Mutating a nanobody against polyhydroxyalkanoic acid synthase

The target is polyhydroxyalkanoic acid synthase from Beijerinckiaceae: MSRSITMSFPHELGIAEAKRRIGERFDLLKREYVDKVGKADIAWVGDTAHLDVSALGQRATAEIEVKAADIRVEVHLPWLLAAMASKVEGLLKSNAQDTLRIGTTKKV

The starting nanobody, numbered sequentially along its chain: QVQLVESGGGLVQPRGSLRLSCAASGFISSIWIVSWYRQAPGKEREMVSTILIDDGRTNYSDSVKGRFTISRDNAKNTVYLHMNSLKPEDTAVYYCNAITDYGTPWGQGTQVTVSS

Backbone model:
Amino acid sequence: MSRSITMSFPHELGIAEAKRRIGERFDLLKREYVDKVGKADIAWVGDTAHLDVSALGQRATAEIEVKAADIRVEVHLPWLLAAMASKVEGLLKSNAQDTLRIGTTKKV
Amino acid sequence: QVQLVESGGGLVQPRGSLRLSCAASGFISSIWIVSWYRQAPGKEREMVSTILIDDGRTNYSDSVKGRFTISRDNAKNTVYLHMNSLKPEDTAVYYCNAITDYGTPWGQGTQVTVSS
Repeated sequence: MSRSITMSFPHELGIAEAKRRIGERFDLLKREYVDKVGKADIAWVGDTAHLDVSALGQRATAEIEVKAADIRVEVHLPWLLAAMASKVEGLLKSNAQDTLRIGTTKKV
Repeated sequence: QVQLVESGGGLVQPRGSLRLSCAASGFISSIWIVSWYRQAPGKEREMVSTILIDDGRTNYSDSVKGRFTISRDNAKNTVYLHMNSLKPEDTAVYYCNAITDYGTPWGQGTQVTVSS
């Protein structure tokens, strides 16, 4: 059974800067995680990035819609990886927070 | 900080069998997925089999389906690759890989040679 994960993250970067940072973060994660075990590609259609990841004999896709004040991330996991959905959510949250650097403080 | 050590490789005759072991140590609770890959001379490294550590789901490349079986012994923190009906084309260095909370470590590999 496949699974979709949808998350939204606020930002104050504006669309252009958010897109630039998303591309930069994708390149980093691809290099650190995916290139060792598979392939990953990103393609922009307007302000929406389409990600395609192949690893472990499986294929996952994602869409990242960049808006003026937030991004919407939707990830489509194959049945093998759907069992790890909560770990995927955790990675998405932490990387979105690092990428956007807005609305994520440890508390002051 | 997971270390992986492969063992069990060797020379085997066609249609023979081998069992490879991938022993994990260090922060083993962080391991999500263990996979076997192989790389033959002059070829790219290819996935052979995968197992999800907590769930037990498995996947196999088409080239090994029906001949190879991946399994885990939780008490020993070891993943096995049971290789049956071996062919000369299975000759390669076999690598164990883990996907963990902290990265994707590799073992150093074990040679499997199927005589022609």

All structures here are computed, and every verdict on binding comes from a prediction rather than a measurement.

1. T58V+T104D is predicted to impair binding severely. In the starting binder, Thr58 of CDR2 grazes target Trp79 and Leu80, while Thr104 of CDR3 grazes target Tyr33 and Lys36. The variant cannot be placed reliably on the target. Burying a charged aspartate beside an aromatic ring may be costly, but the two mutations cannot be judged separately.

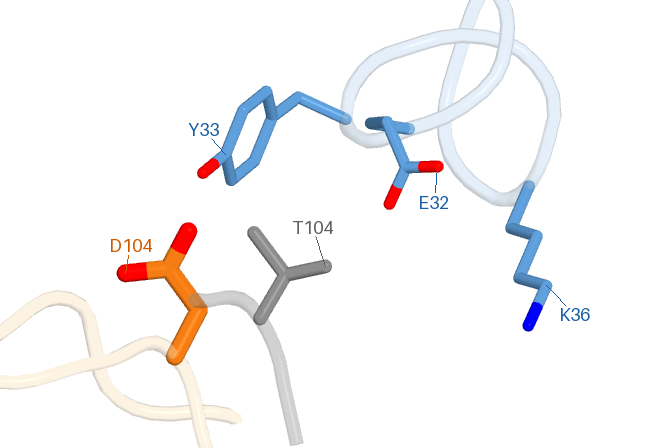
T104D is shown near target Glu32, Tyr33 and Lys36, with the old side chain gray, the new one orange and target residues blue. Here and below, any dashes link polar atoms that lie close in one sampled model; the text follows the consensus of the predictions, so the two can differ.

2. N59Y+N97L gives a predicted loss against the starting design. Binder Asn59 in CDR2 lies at the fringe of target Leu56, Gly57, Gln58 and Leu80, and binder Asn97 in CDR3 just reaches target Val37. Both replacements add nonpolar surface, but with no dependable model of the complex, contacts cannot explain the loss.

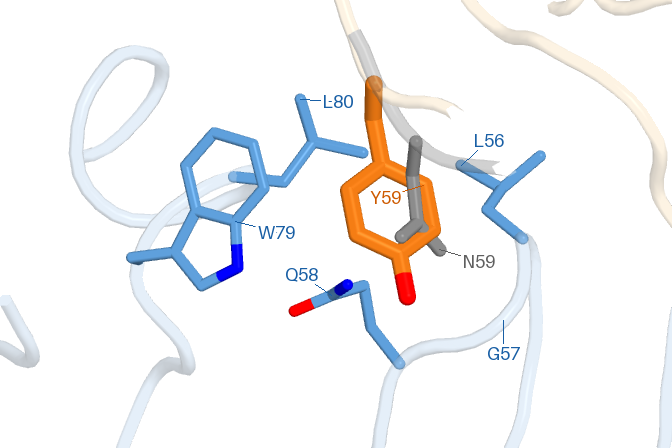
N59Y is shown with target Leu56, Gly57, Gln58, Trp79 and Leu80.

3. T58M+T104A is predicted to improve binding and becomes the best design so far. Binder Met58 remains peripheral, whereas Ala104 now rests against target Tyr33. That tyrosine also gains packing from binder Ile99 and hydrogen bonds from the backbone of Thr100 and Gly103, although framework Tyr37 loses its hydrogen bond to the backbone of target Val37. The small alanine plausibly lets CDR3 close around the ring, but a contribution from methionine cannot be excluded.

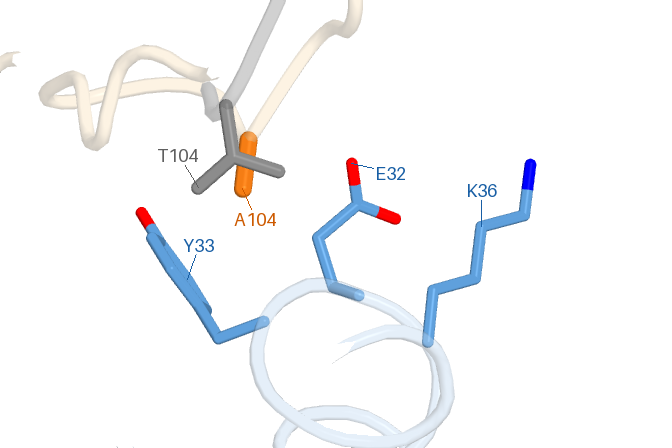
T104A is shown beside target Glu32, Tyr33 and Lys36.

4. L52W+I99V brings a large predicted loss. Before mutation, binder Leu52 in CDR2 contacts target Leu80 and Met84, and binder Ile99 contacts target Tyr33. No reliable arrangement emerges afterward. Tryptophan may crowd the first site, while the shorter valine may leave a gap at the second.

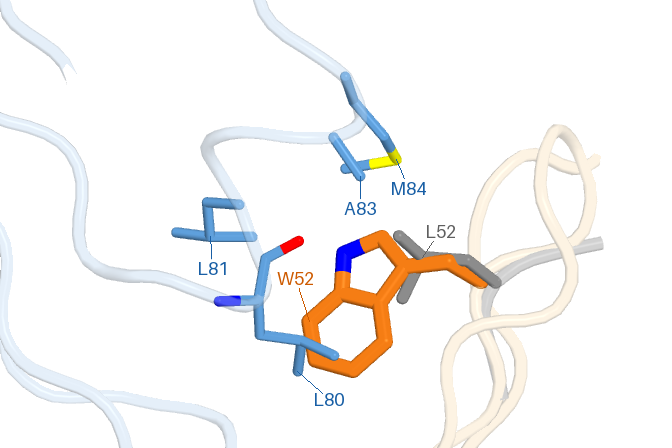
L52W is laid onto the earlier design's pose, near target Leu80, Leu81, Ala83 and Met84.

5. I99M+T100R is predicted to impair binding. Binder Met99 leaves target Tyr33 and only brushes target Leu56, while binder Arg100 loses the backbone hydrogen bond and finds no lasting partner. Binder Gly103 and Ala104 also let go of the tyrosine, and the framework hydrogen bond to target Val37 returns. The pair appears to undo the CDR3 fit gained in variant 3.

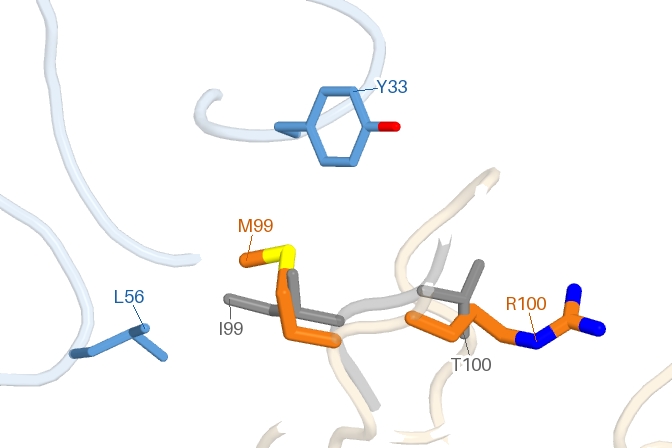
I99M+T100R is shown with target Tyr33 and Leu56.

6. T50F yields a predicted gain and is carried forward. In CDR2, threonine packs only against target Leu80, whereas phenylalanine spans target Leu56, Leu80 and Leu81. Binder Leu52 gives up target Leu80, and binder Asp54 gains a salt bridge to target Lys87. This single mutation earns the credit, probably because its broad nonpolar ring covers a leucine cluster that threonine is too small to fill.

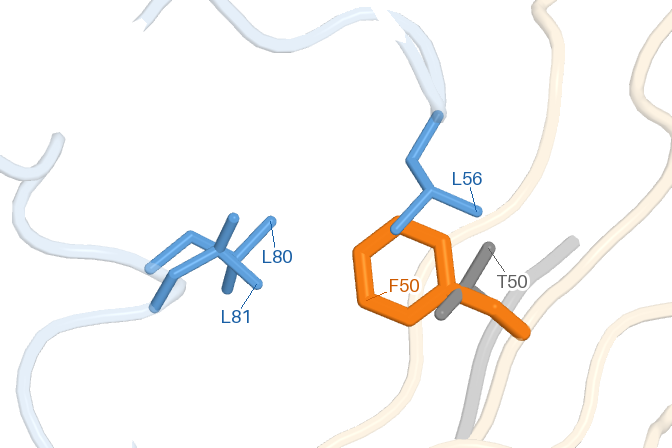
T50F is shown among target Leu56, Leu80 and Leu81.

7. With L52Y, the predicted loss is large. Binder Leu52 sits against target Met84, and replacing it leaves no trustworthy model of the complex. A rigid aromatic ring seems to fit poorly here, which suggests that tryptophan could also have contributed to the loss in variant 4.

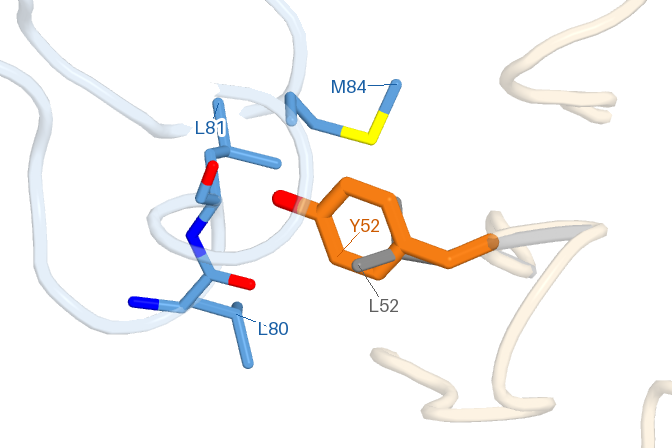
L52Y is laid onto the earlier design's pose, beside target Leu80, Leu81 and Met84.

8. D54E+A104F is predicted to impair binding sharply. In CDR2, Glu54 keeps the charge but loses the salt bridge to target Lys87, which pairs with binder Asp101 instead. Binder Phe104 reaches target Tyr33 and Val37, yet binder Ile99 and Thr100 lose their hold on the former and binder Tyr37 on the latter. The larger side chains seem to disturb more than they add.

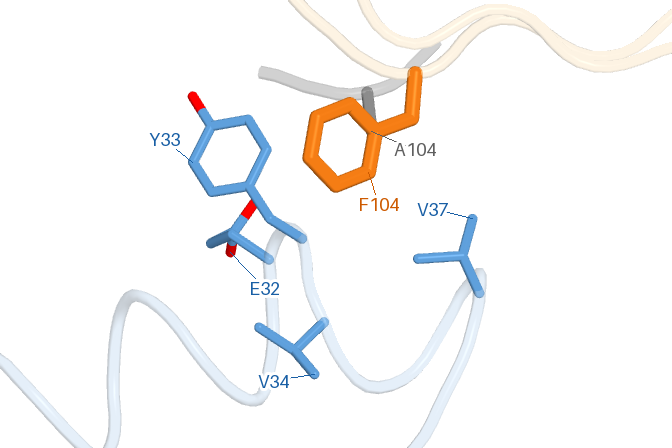
A104F is shown with target Glu32, Tyr33, Val34 and Val37.

9. S35Y+I99V produces a large predicted loss. Binder Ser35 in CDR1 lightly touches target Leu56, and binder Ile99 lies against target Tyr33. The variant's placement is too uncertain to assign new contacts. Tyrosine may be too bulky for the serine's space, though I99V, shared with variant 4, is also suspect.

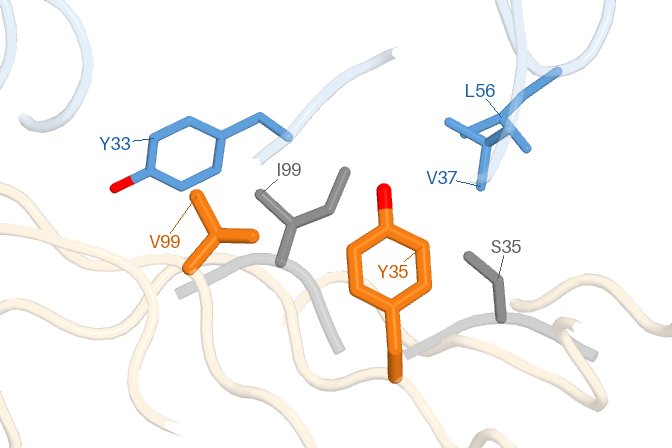
S35Y+I99V is shown near target Tyr33, Val37 and Leu56.

10. For R57N+A104L, the predicted loss is again large. Binder Arg57 in CDR2 lies against target Trp79 and Leu80 and hydrogen bonds to the tryptophan's backbone; asparagine keeps only the leucine contact. Binder Leu104 touches target Tyr33 and Val37, while framework Tyr37 loses its packing, as in variant 8. The salt bridge from binder Asp54 also disappears, as does binder Trp32's contact with target Val88. Bulk at position 104 is a plausible shared cause.

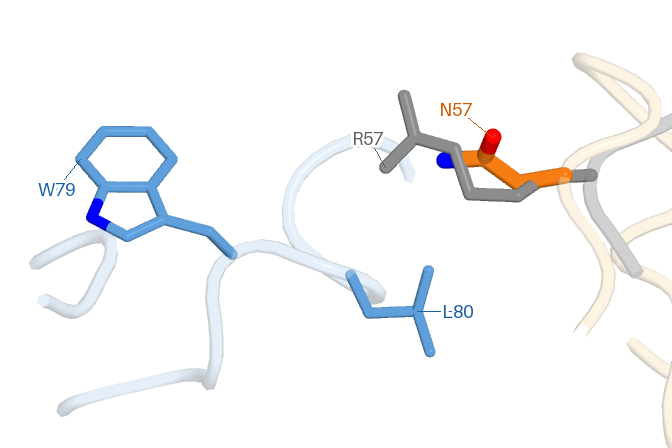
R57N is shown beside target Trp79 and Leu80.

11. D55S+Y102F leaves predicted binding about the same and is not kept. Binder Asp55 in CDR2 only skims target Ala83, and serine makes no persistent contact. In CDR3, Phe102 touches target Tyr33 as lightly as the original tyrosine does. Both side chains appear to contribute little, and binder Phe50's loss of contact with target Leu80 carries no evident net cost.

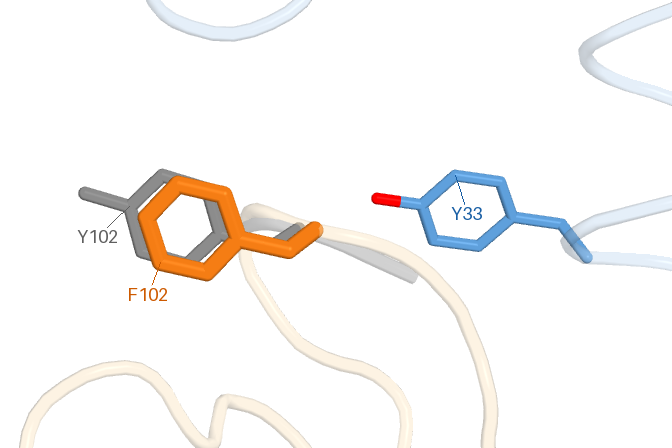
Y102F is shown next to target Tyr33.

12. S35A+R57I is predicted to improve binding, and both mutations join the best design so far. Binder Ala35, like serine, just reaches target Leu56. Binder Ile57 stays on target Leu80 but gives up arginine's packing and hydrogen bond with target Trp79, so the contacts alone do not explain the gain. Isoleucine may suit this nonpolar surface better than a flexible, charged chain, or alanine may settle better within the binder.

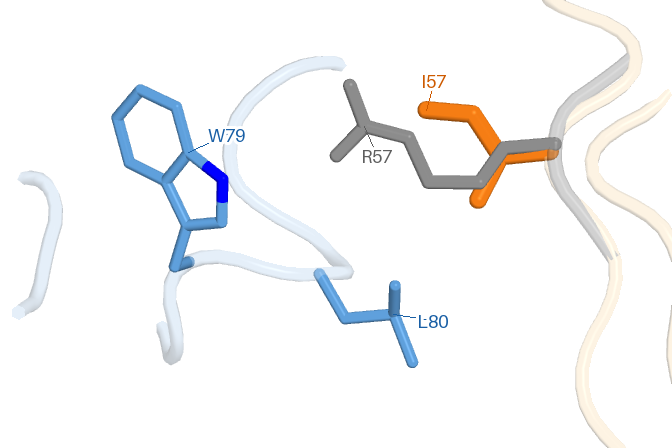
R57I is shown with target Trp79 and Leu80.

13. F50Y+L52I results in a predicted loss. Binder Tyr50 retains target Leu56 but loses Leu80 and Leu81, while binder Ile52 keeps target Met84 and picks up Leu81. The added hydroxyl may be unwelcome among leucines, which offer it no side-chain hydrogen bond, although the altered branching at position 52 could also matter.

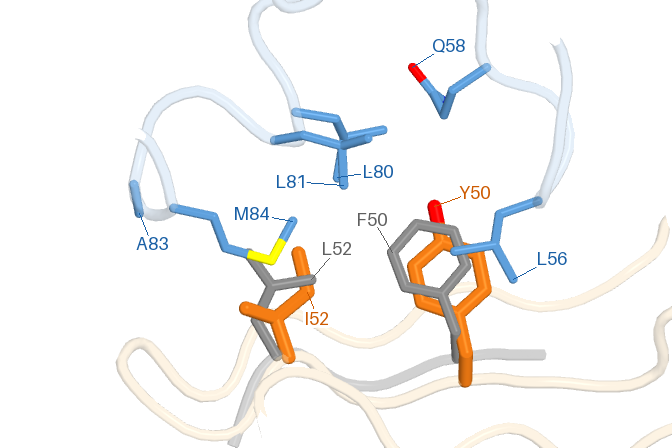
F50Y+L52I is shown among target Leu56, Gln58, Leu80, Leu81, Ala83 and Met84.

14. W32F+D54E is predicted to impair binding greatly. Binder Trp32 in CDR1 covers Met84, Lys87, Val88 and Leu91 along a target helix, and the smaller phenylalanine holds only Met84 and Lys87. Binder Glu54 again fails to preserve aspartate's salt bridge. Both mutations are chemically conservative, yet each removes an interaction, and either could account for the loss.

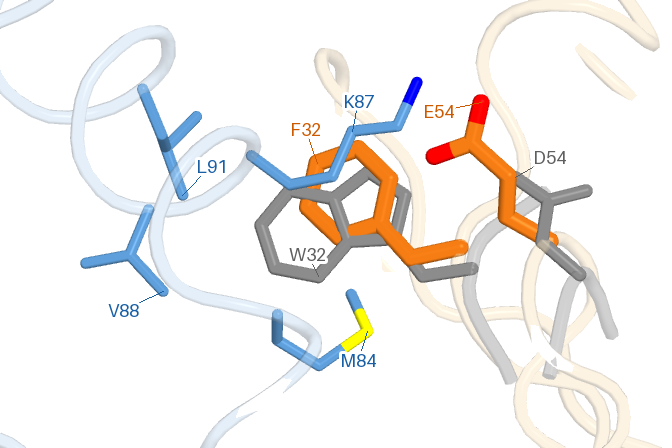
W32F+D54E is shown against target Met84, Lys87, Val88 and Leu91.

15. L52F causes a large predicted loss. Binder Phe52 keeps leucine's contact with target Met84 and adds target Lys87, but the nanobody now sits differently on the target. Together with the tryptophan and tyrosine variants, this suggests that the favored arrangement has no room for an aromatic ring here.

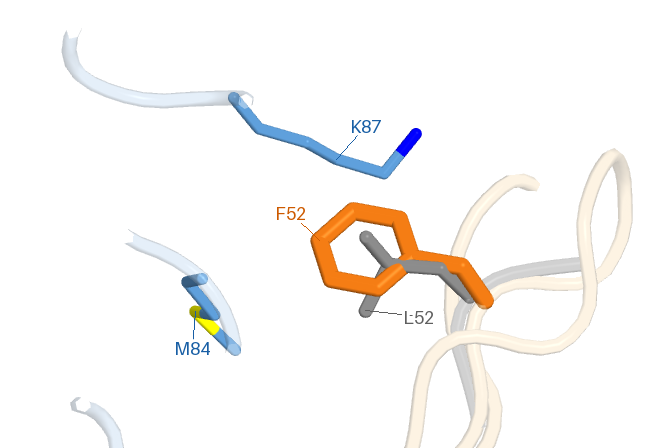
L52F is shown near target Met84 and Lys87, with the old binder laid onto the new pose.

16. S29D+N59Y makes no appreciable difference to predicted binding and is set aside. Position 29 in CDR1 has no stable target contact as either serine or aspartate. Binder Tyr59 rests on target Leu80, as Asn59 does in the best design so far, so the interface changes little.

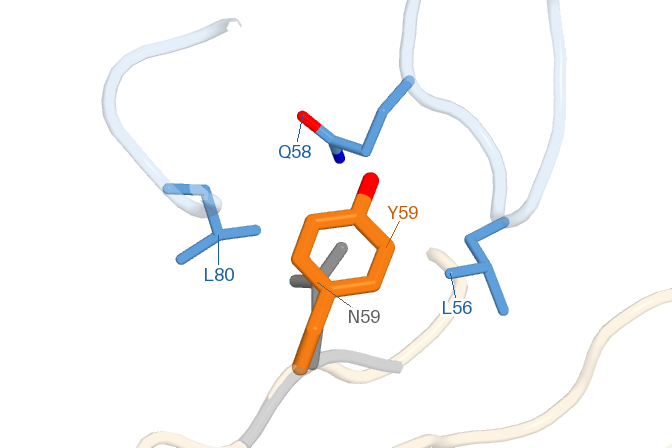
N59Y is shown beside target Leu56, Gln58 and Leu80.

17. N59Y alone is predicted to be roughly neutral and is not adopted. Either side chain lies against target Leu80, and the ring apparently adds nothing. This points toward N97L as the source of the loss in variant 2, though only tentatively, because the surrounding design has since changed.

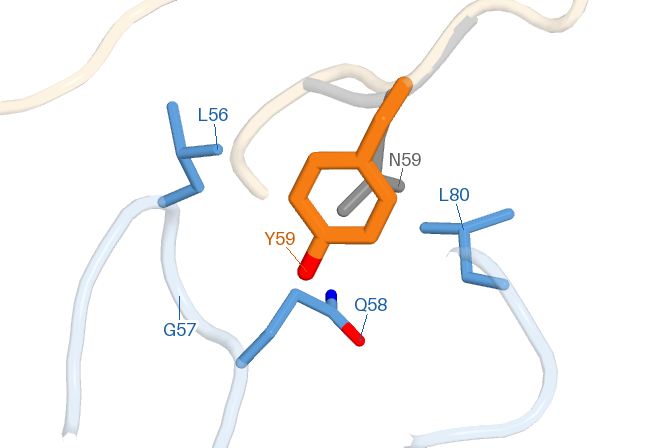
N59Y is shown with target Leu56, Gly57, Gln58 and Leu80.

18. N59F+I99G is predicted to impair binding severely. Beforehand, binder Asn59 contacts target Leu80 and binder Ile99 contacts target Tyr33; afterward, the complex cannot be modelled with confidence. Since position 59 tolerates tyrosine, glycine is the likelier cause, as it removes a packing side chain and makes the loop more flexible.

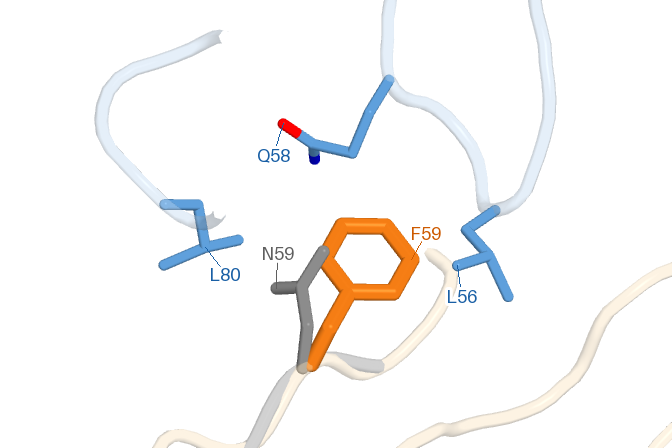
N59F is laid onto the earlier design's pose, near target Leu56, Gln58 and Leu80.

The best design overall is variant 12, which carries S35A+T50F+R57I+T58M+T104A and shows a large predicted gain over the start: QVQLVESGGGLVQPRGSLRLSCAASGFISSIWIVAWYRQAPGKEREMVSFILIDDGIMNYSDSVKGRFTISRDNAKNTVYLHMNSLKPEDTAVYYCNAITDYGAPWGQGTQVTVSS

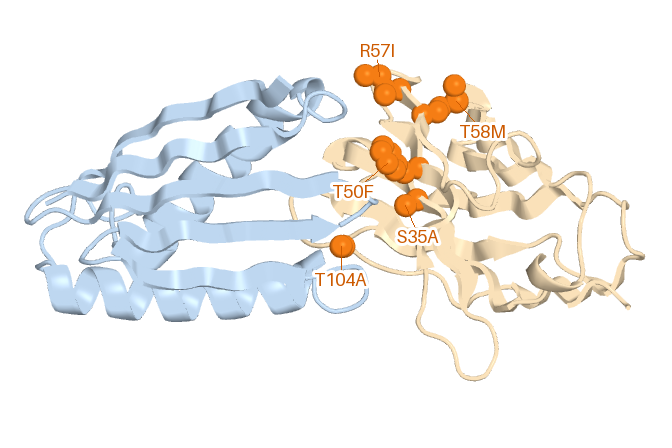
The final complex is shown with the target pale blue, the binder pale orange and the side chains that differ from the start as orange spheres.

Against this target, the predictions favor nonpolar side chains of closely matched size. The cluster of target Leu56, Leu80 and Leu81 is best served by phenylalanine at binder position 50, the only gain traced to a single mutation, supported by binder Ile33, Met47 and Ile57. The target helix running from Met84 to Leu91 favors a broad tryptophan at binder position 32, leucine at 52, and aspartate at 54 to pair with target Lys87. Target Tyr33 favors a snug CDR3, with isoleucine at 99, a small alanine at 104 and backbone hydrogen bonds from positions 100, 101 and 103. Nearby, the binder's framework Tyr37 and Trp106 cover target Val37.

The predictions argue most clearly against aromatic residues at binder position 52. With less certainty, because the evidence comes from paired mutations, they also discourage replacing Ile99, shrinking Trp32, lengthening Asp54, adding a hydroxyl to Phe50, or putting bulk or charge at 104. Binder positions 29, 55, 59 and 102 accept some substitution, but without a predicted gain.